The target was a bacterial regulatory protein of the TetR family, from Enterobacterales.

Target sequence: MPKPEYSQCLTTSSSMQEKIKDITHNLLIAHGYHKTTFGVIAKALQITTTNIHYHFGNKNHLVEIVVREYVAEAKKNHSIIWLDTTTLEQKVAQVVAYNYRLYRKYNPDDKGRHPWSLIGRLLLESDVLSDAAYRSLASFTQTMYDVISQAVEYAWQQG

Starting minibinder: MKEDLKEYLEKKLEKLIKKNNTDVSKETIIDKALIVSLGVPPDDDDNDLLLKLMDDLQELVKRI

Predicted starting complex, target first:
């Protein structure tokens, strides 16, 4: 098997950056902000902490990026559910099913000891987040309140 | 750093804990749906609370 041109090129190393972001996301959910260190990330990916510093500078900046990208995707996915022409009962069923799927992913023993939401984990640690990460979480919360309120108001008017 | 968002959500959780399962006000349904959609289990007891809120929300929306 030929030796790949692996993520050593400064202009094409986005796949290592994506790997660092993906593992950071999962570690934040499973272990929280304080336990998600560059050392833990580096060990999981079999890279150096110097490599992570090169791509992201510091932990706050890495977390800002991870949160911003998560919020953008979560806003899209949740808005699709809440703004669709489905009934309120159907919307709630979809959100509940999504949460049960995540619950089982992070609690495979079904004992409920672990959070399953990036938002939920980081909200418990909001005092250590940068302003940019905090604003991303606040923006998501406001968007969710707005789309949920619209769906409930509509259903209420129909009843 | 401000904790306005944490306090906002803690206040909603506290209110939802005090209400019984039969409250079908718009405010209660919106608040439960928000907490469920955010997936906020702030501690060990709240993991069970969140699962209960998911079940409660499904039952409440059948009544409107």
């Amino acid at each position: 098997m030929p030796k790949p041109e692996y993520s050593q090129c400064l202009t094409t190393s986005s796949s290592m950056q994506e790997k660092i972001k993906d593992i950071t996301h999962n570690l934040l959910i499973a272990h929280g902000y304080h336990k998600t260190t560059f050392g833990v990330i580096a060990k999981a990916l079999q890279i150096t902490t110097t490599n992570i510093h090169y791509h992201f500078g510091n932990k706050n900046h890495l977390v800002e990026i991870v949160v911003r990208e998560y919020v953008a995707e979560a806003k899209k996915n949740h808005s699709i559910i809440w703004l669709d022409t489905t009934t309120l009962e159907q919307k709630v069923a979809q959100v509940v099913a999504y949460n049960y799927r995540l619950y089982r992913k992070y609690n495979p023993d079904d004992k409920g000891r672990h959070p399953w939401s990036l938002i939920g984990r980081l909200l418990l640690e909001s005092d250590v987040l940068s302003d940019a990460a905090y604003r991303s979480l606040a923006s998501f919360t406001q968007t969710m309140y707005d789309v949920i309120s619209q769906a409930v108001e509509y259903a209420w008017q129909q009843g | 750093m401000k904790e306005d968002l944490k306090e906002y959500l803690e206040k909603k959780l506290e209110k939802l804990i005090k209400k019984n399962n039969t409250d079908v006000s718009k405010e209660t349904i919106i608040d439960k749906a928000l907490i469920v959609s955010l997936g906020v289990p702030p501690d060990d007891d709240d993991n069970d609370l969140l699962l209960k809120l998911m079940d409660d929300l499904q039952e409440l929306v059948k009544r409107i």

All structures and binding effects described here were predicted by computation, and none was measured.

Trial 1 introduced Ile29His/Val36Met/Leu38Glu/Leu50Ala into the starting binder, and the modelled interaction became far weaker. No reliable pose emerged. Binder Leu38 had rested against target Ile119, Phe140 and Thr141, a largely nonpolar patch that probably suited a carboxylate poorly. Binder Ile29 and Leu50 had also covered target Trp156 and Trp116, respectively, so the loss may have had several causes.

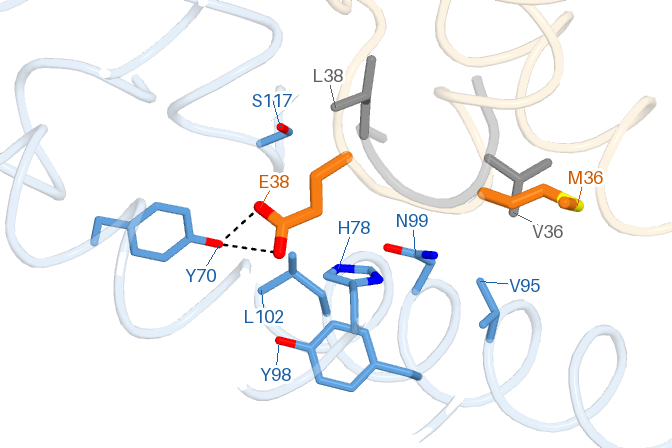
Leu38Glu and Val36Met near target His78, Val95, Asn99 and Ser117, with old side chains in gray, new ones in orange and target residues in blue. Throughout, dashed lines are the polar contacts of just the one model drawn; some don't hold up in repeat predictions, and the text doesn't count them.

Trial 2, Leu9Val/Gly39Asn/Val61Met/Ile64Tyr, was disfavored by the calculation. Asn39, in a binder loop, hydrogen-bonded to target Asn99, Trp116 and Ser117, where glycine had offered only a backbone bond to Ser117. However, binder Val36 lost its own bond to Asn99, and the shorter Val9 scarcely reached target Leu123. The new polar contacts may merely have displaced existing interactions.

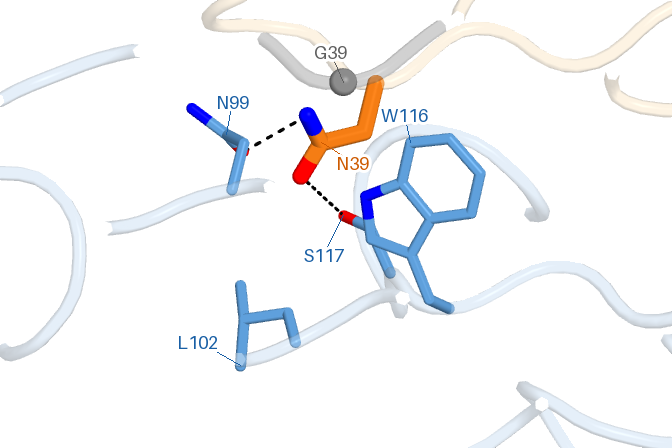
Gly39Asn beside target Asn99, Leu102, Trp116 and Ser117.

With Leu5Val/Ser25Asn/Val36Ser/Gly39His in trial 3, the modelled interaction again weakened. In the binder's first helix, Leu5 had contacted target Leu123, Tyr134, Leu137, Ala138 and Thr141, whereas Val5 kept only Tyr134. His39 bonded to target Asn99 and Ser117, but binder Leu38 lost its backbone bond to Ser117. Both replacements of Gly39 thus coincided with the loss of a nearby hydrogen bond, suggesting little room for a side chain.

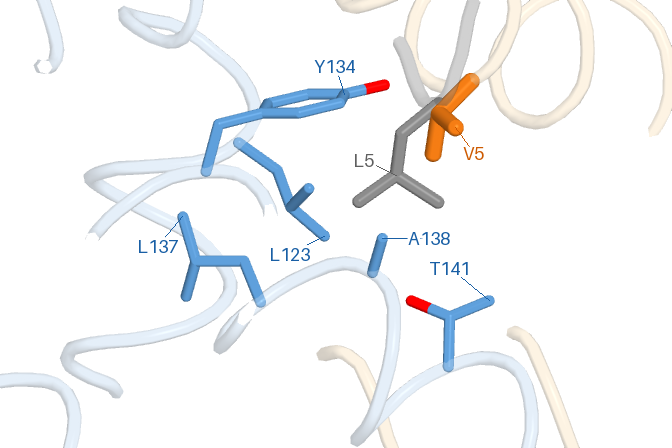
Leu5Val among target Leu123, Tyr134, Leu137, Ala138 and Thr141.

Trial 4 tested Val40Ser/Asn47Gln/Leu51Tyr/Leu57Met, which the calculation disfavored. In the binder's third helix, Gln47 lacked the hydrogen bond that asparagine had made to the backbone of target Gly112. Tyr51 still lay against target Tyr100 and Tyr103, but neither new residue kept its predecessor's contact with target Trp116. Uncovering that large ring may have been costly. The starting design remained the incumbent, the best so far.

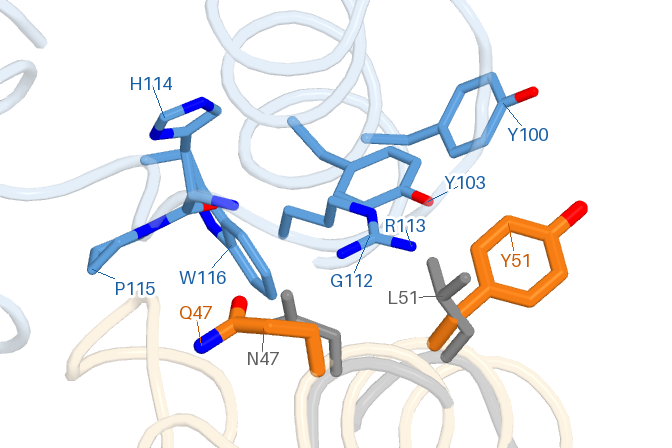
Asn47Gln and Leu51Tyr near target Tyr100, Tyr103, Gly112, Arg113 and Trp116.

In trial 5, Lys26Ala/Val40Phe/Asp44Lys/Gln58Glu made the modelled interaction stronger. Val40, in the binder loop, had only grazed the target, while Phe40 settled against target Leu123 and Leu124, a plausible gain in buried nonpolar surface. Lys44 lay along target Arg121, and Glu58 kept glutamine's contacts. Ala26 gave up a salt bridge to target Glu153 but still touched Trp156, so that ion pair appeared dispensable. All four mutations were carried forward in the new incumbent.

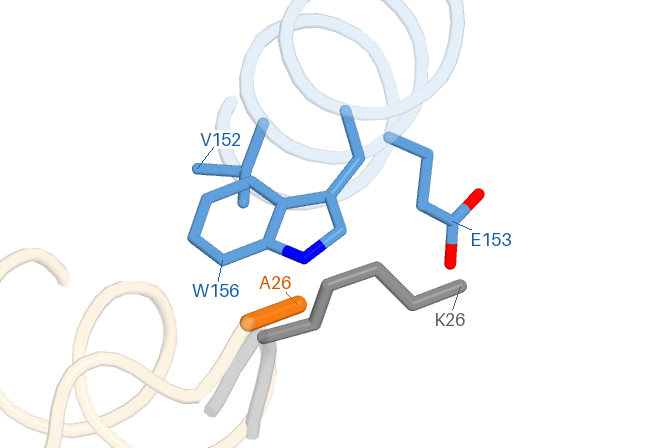
Lys26Ala facing target Val152, Glu153 and Trp156.

Trial 6 applied Leu5Phe/Ala26Leu/Leu38Gly/Glu58Lys to this incumbent and was strongly disfavored by the calculation. The binder could not be placed with confidence. Glycine removed the side chain that had contacted target Leu123, Phe140 and Thr141, and may also have loosened a backbone that bonded to target Ser117 and Gly120. The added bulk at binder positions 5 and 26 could have contributed.

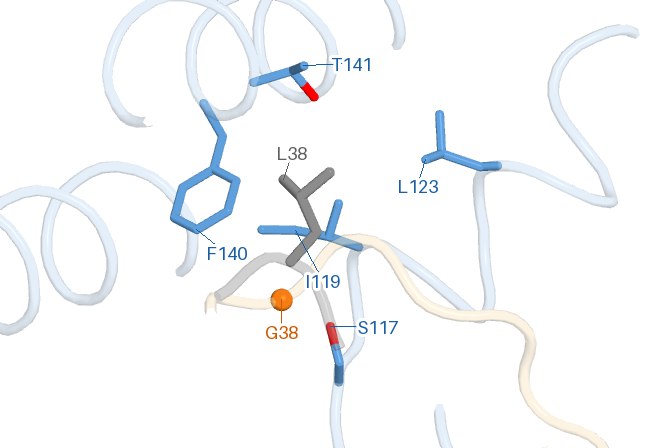
Leu38Gly near target Ser117, Ile119, Leu123, Phe140 and Thr141.

Ala33Tyr/Asp43Glu/Met54Tyr/Glu58Leu, in trial 7, left the modelled interaction much weaker. No dependable complex was available to inspect. In the incumbent, binder Ala33 had fitted against target Trp82 and Ile148, and the flexible Met54 against target Val96, Asn99 and Tyr100. A rigid tyrosine ring could have crowded either site.

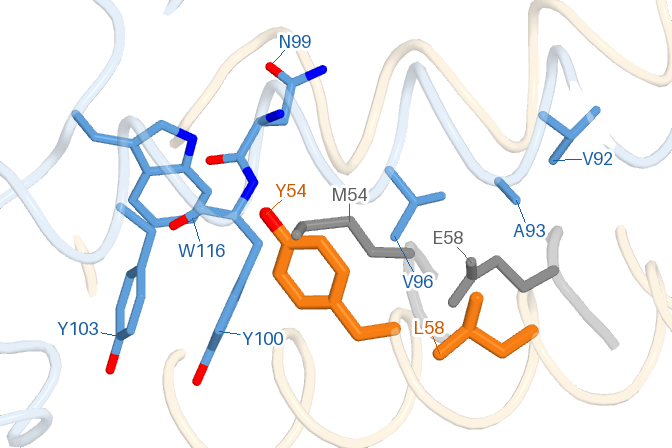
Met54Tyr and Glu58Leu near target Val92, Val96, Asn99 and Tyr100.

The mutations of trial 8 were Asp43Glu/Asn47Ser/Leu51Gly/Ile64Thr, and the calculation disfavored them heavily. The pose was again uncertain. Binder Leu51 had occupied an aromatic cluster formed by target Tyr100, Tyr103 and Trp116, which glycine had no side chain to fill. Thr64 also put a more polar group where isoleucine had met target Trp156.

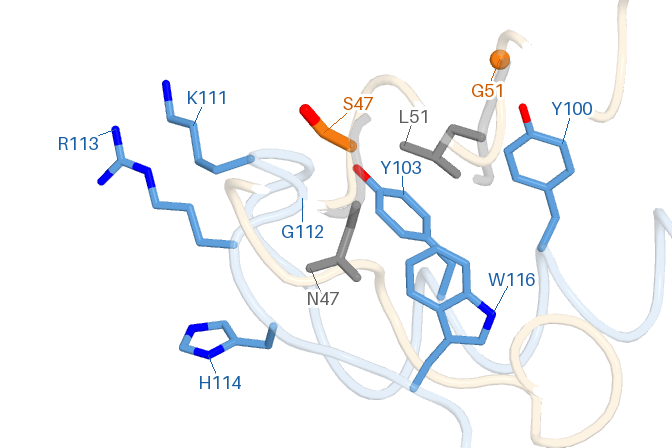
Asn47Ser and Leu51Gly, with the variant laid onto the earlier design's pose, near target Tyr100, Tyr103, Gly112 and Trp116.

Trial 9, Leu5Ile/Ser37Ala/Asn47Gly/Ile64Met, left the modelled interaction essentially unchanged. Ile5 retained part of leucine's footprint, Ala37 rested on target Met144, and Met64 extended beyond target Trp156 to Leu88 and Ala155. Gly47 lost the hydrogen bond to target Gly112 and most of the contact with Trp116. Asn47 therefore seemed replaceable, although gains elsewhere may have masked a cost. The incumbent was kept.

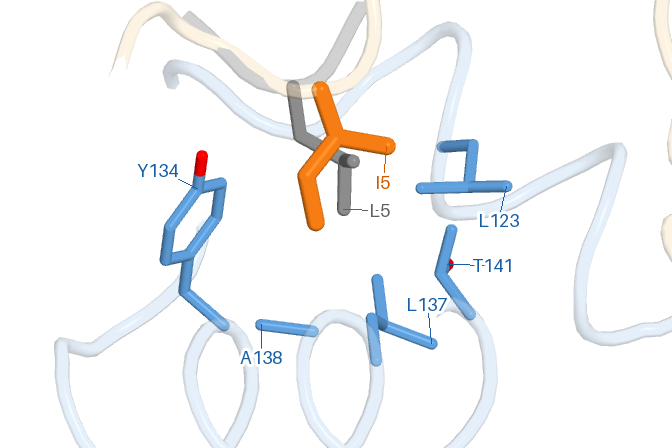
Leu5Ile among target Leu123, Tyr134, Leu137, Ala138 and Thr141.

Trial 10 combined Glu3Asn/Leu5Val/Leu38Val/Pro41Ala and was favored by the calculation. Asn3 hydrogen-bonded to target Ser126, where glutamate had found no stable partner. Val38 released target Leu123 but preserved the packing on Phe140 and Thr141 and the backbone bonds to Ser117 and Gly120. Val5 kept most of leucine's contacts, unlike in trial 3, so its fit apparently depended on its surroundings. Ala41 had less contact than proline. The new hydrogen bond may have helped, but no mutation was tested alone, and all four entered the incumbent.

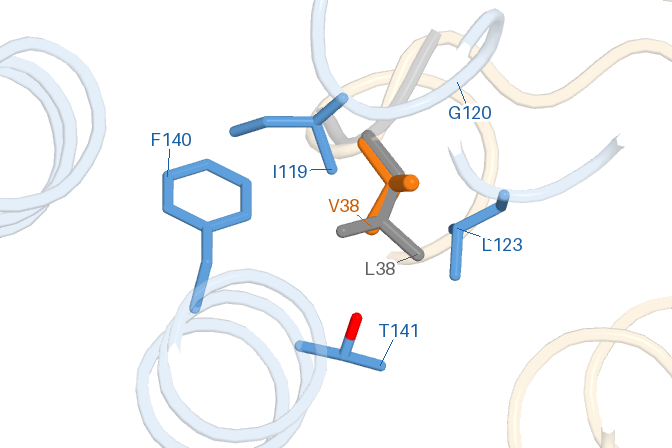
Leu38Val beside target Ile119, Gly120, Leu123, Phe140 and Thr141.

In trial 11, Asp4Glu/Ser25Thr/Ser37Thr/Leu51Phe was neither favored nor disfavored by the calculation. Thr37 added contacts with target His78 and Phe140 to serine's contact with Met144. Phe51 engaged the whole aromatic cluster, including the Trp116 that tyrosine had missed. Binder Asp55 meanwhile lost its hydrogen bond to target Tyr100, and gains and losses may have balanced. None of these mutations was retained.

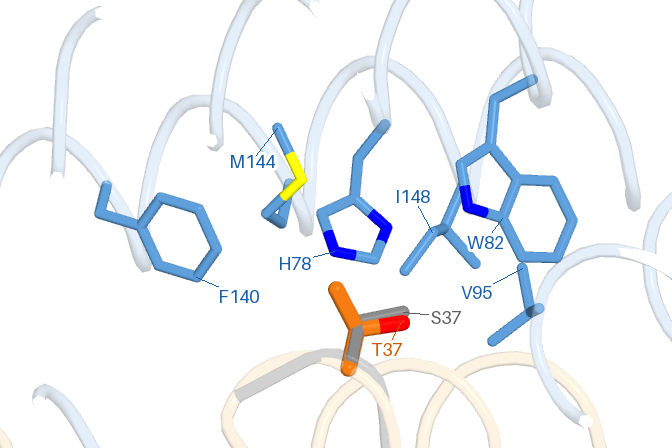
Ser37Thr among target His78, Trp82, Val95, Phe140, Met144 and Ile148.

The substitutions Asn3Phe/Asn47Trp/Leu51Val/Val61Lys of trial 12 sharply weakened the modelled interaction. Without a trustworthy pose, the causes could only be inferred. Phe3 could not reproduce the side-chain bond to target Ser126, Trp47 brought great bulk to the target loop around Gly112, and Val51 may have been too short for the aromatic cluster. Lys61 added charge where valine had touched target Leu88, Glu89 and Val92.

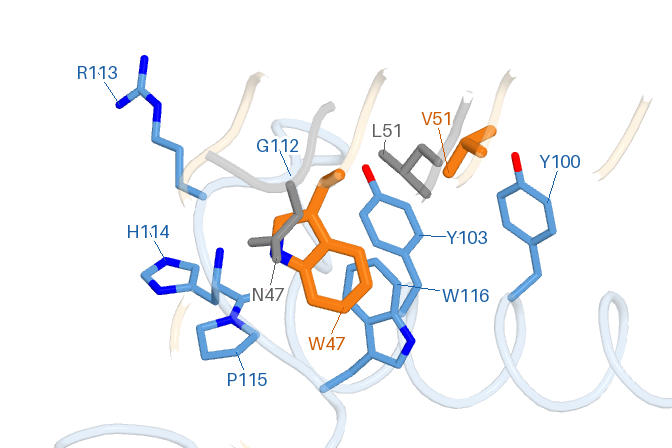
Asn47Trp and Leu51Val, with the variant overlaid on the earlier design's pose, near target Tyr100, Tyr103, Gly112 and Trp116.

Trial 13 made the mutations Met1Leu/Ser37Gly/Val38Asn/Asp45Glu, and the modelled interaction got weaker. Asn38 kept valine's contacts and even added a hydrogen bond to target Thr141, but that may not have repaid the cost of stripping water from an amide beside target Phe140. Gly37 only brushed target Met144, while Leu1 and Glu45 stayed at the margins of the interface.

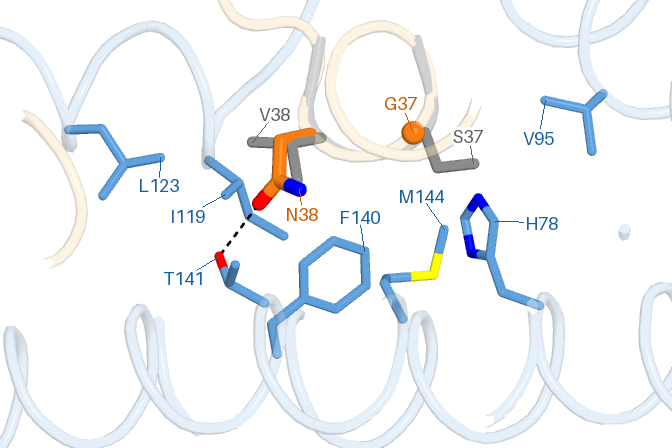
Val38Asn and Ser37Gly near target His78, Ile119, Phe140, Thr141 and Met144.

For Lys6Phe/Ser25Gly/Phe40Glu/Met54Gln, in trial 14, the modelled interaction was far weaker. Glu40 abandoned target Leu123 and Leu124, and although binder Phe6 now touched both, the design did not recover. Gln54 hydrogen-bonded to target Asn99 but lost methionine's packing on Tyr100. The result was consistent with a need for nonpolar side chains at binder positions 40 and 54.

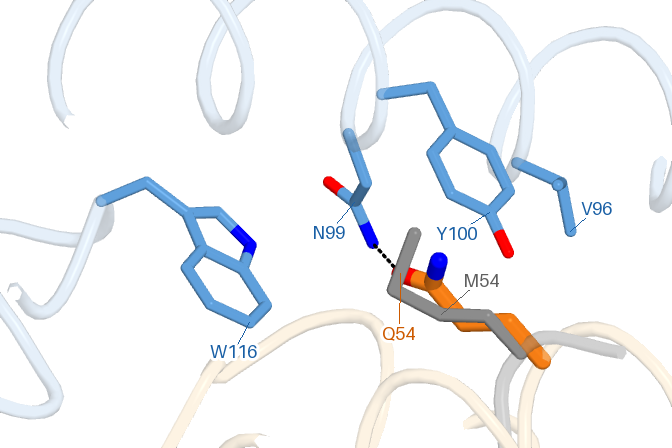
Met54Gln near target Val96, Asn99, Tyr100 and Trp116.

Trial 15, with Met1Gln/Asp4Glu/Val61Ile/Ile64Val, made no appreciable difference to the modelled interaction. Ile61 met target Leu88, Glu89 and Val92 as valine had, and Val64 stayed on target Trp156. These conservative exchanges preserved the nonpolar character of the binder's C-terminal end, while Gln1 lost only a marginal contact. The incumbent stood.

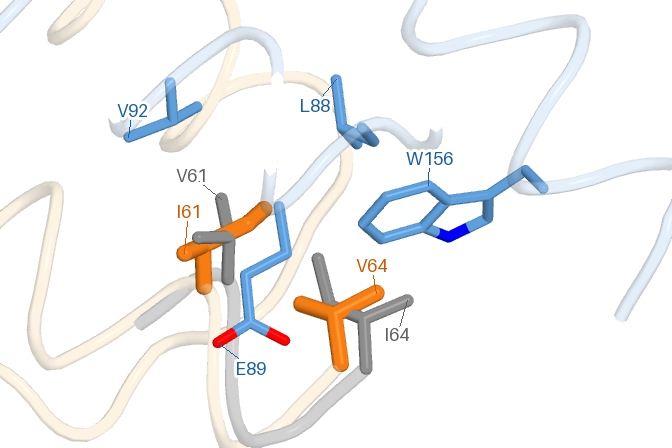
Val61Ile and Ile64Val near target Leu88, Glu89, Val92 and Trp156.

Lys6Glu/Ser37Phe/Val38Asn/Ile64Val followed in trial 16 and was strongly disfavored by the calculation. No credible binding arrangement was found. Val64 had been tolerated before, and Asn38 had appeared in a weaker but still well-placed model. The further loss therefore pointed to Phe37, perhaps too large for serine's place against target Met144, or to the charge reversal at binder position 6, beside target Leu124.

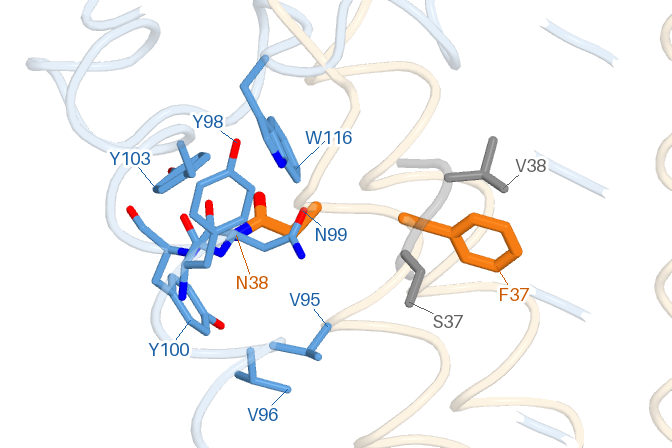
Val38Asn and Ser37Phe, with the variant superimposed on the earlier design's pose, near target Val95, Asn99, Tyr100 and Trp116.

Trial 17 introduced Lys2Glu/Leu34Ile/Ser37Leu/Leu57Tyr, and the modelled interaction weakened greatly. Binder Lys2 had formed a salt bridge with target Asp131, hydrogen-bonded to Ser126 and Leu129, and lain against Asp127 and Tyr134. Glu2 kept none of this, plausibly because the aspartates repelled it, and binder Asn3 also lost its bond to Ser126. Leu37 reached more target residues than serine had, including Val95 and Ile148, but may have crowded the site. Ile34 and Tyr57 retained their predecessors' partners.

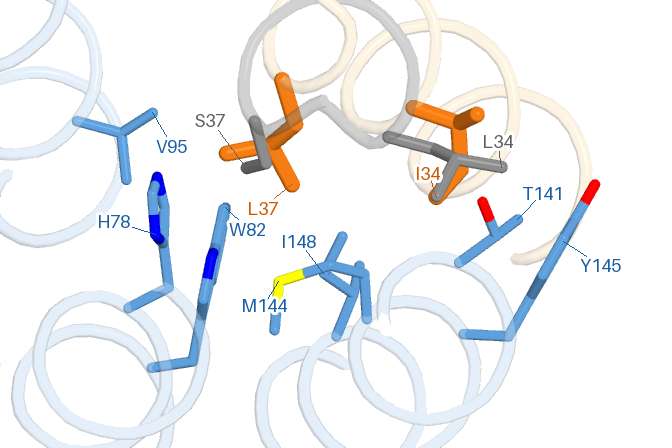
Ser37Leu and Leu34Ile near target His78, Val95, Met144, Tyr145 and Ile148.

In trial 18, Asp4Met/Ser37Gly/Asp48Asn/Lys62Gln left the modelled interaction about as strong as the incumbent's. Met4 lost a hydrogen bond to target Tyr134, while Asn48 gained one to the backbone of target Lys111. Gly37 again made only faint contacts. Its tolerance here suggested that the setback in trial 13 owed more to Asn38, although the accompanying mutations differed.

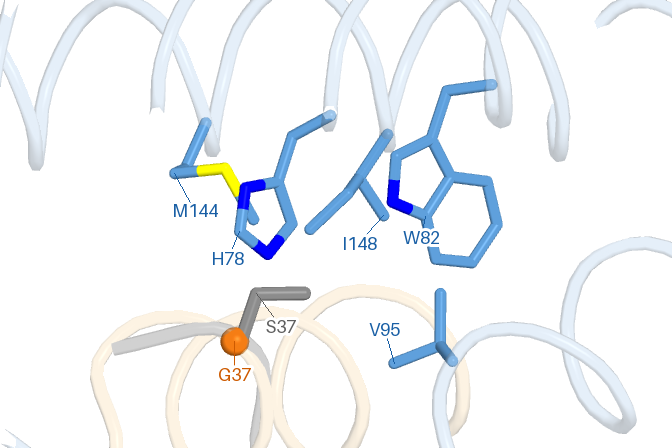
Ser37Gly among target His78, Trp82, Val95, Met144 and Ile148.

The best design overall was the incumbent from trial 10, which carried Glu3Asn/Leu5Val/Lys26Ala/Leu38Val/Val40Phe/Pro41Ala/Asp44Lys/Gln58Glu. The calculation favored it over the starting binder and predicted its interface with confidence.

Final sequence: MKNDVKEYLEKKLEKLIKKNNTDVSAETIIDKALIVSVGFAPDKDDNDLLLKLMDDLEELVKRI

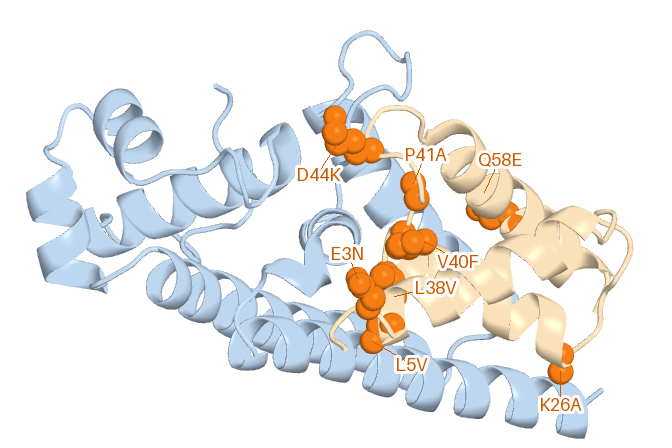
The whole final complex, with the target in pale blue, the binder in pale orange and the side chains that differ from the start as orange spheres.

Because mutations came in groups, the preferences of single positions remained inferences. The predictions favored a broad nonpolar interface: valine or leucine at binder position 38 against target Phe140 and Thr141, Phe40 on target Leu123 and Leu124, leucine or phenylalanine at 51 among target Tyr100, Tyr103 and Trp116, and Met54 against target Val96 and Tyr100. Aliphatic side chains suited binder position 5 near target Tyr134, positions 29, 30, 33 and 34 along the target surface from Met144 to Trp156, and positions 57, 61 and 64 near target Leu88, Val92 and Trp156. The favored polar contacts included those of binder Lys2 with target Asp131, Asn3 with target Ser126, and the backbone at 38 with target Ser117 and Gly120.

The calculation disfavored designs with an acid at binder position 2, large side chains at 33 or 37, replacements for Gly39, glycine at 38 or 51, or glutamate or an amide in place of the nonpolar residues at 38, 40 and 54. In these predictions, an extra hydrogen bond did not rescue a design that had put a polar group into one of those nonpolar sites.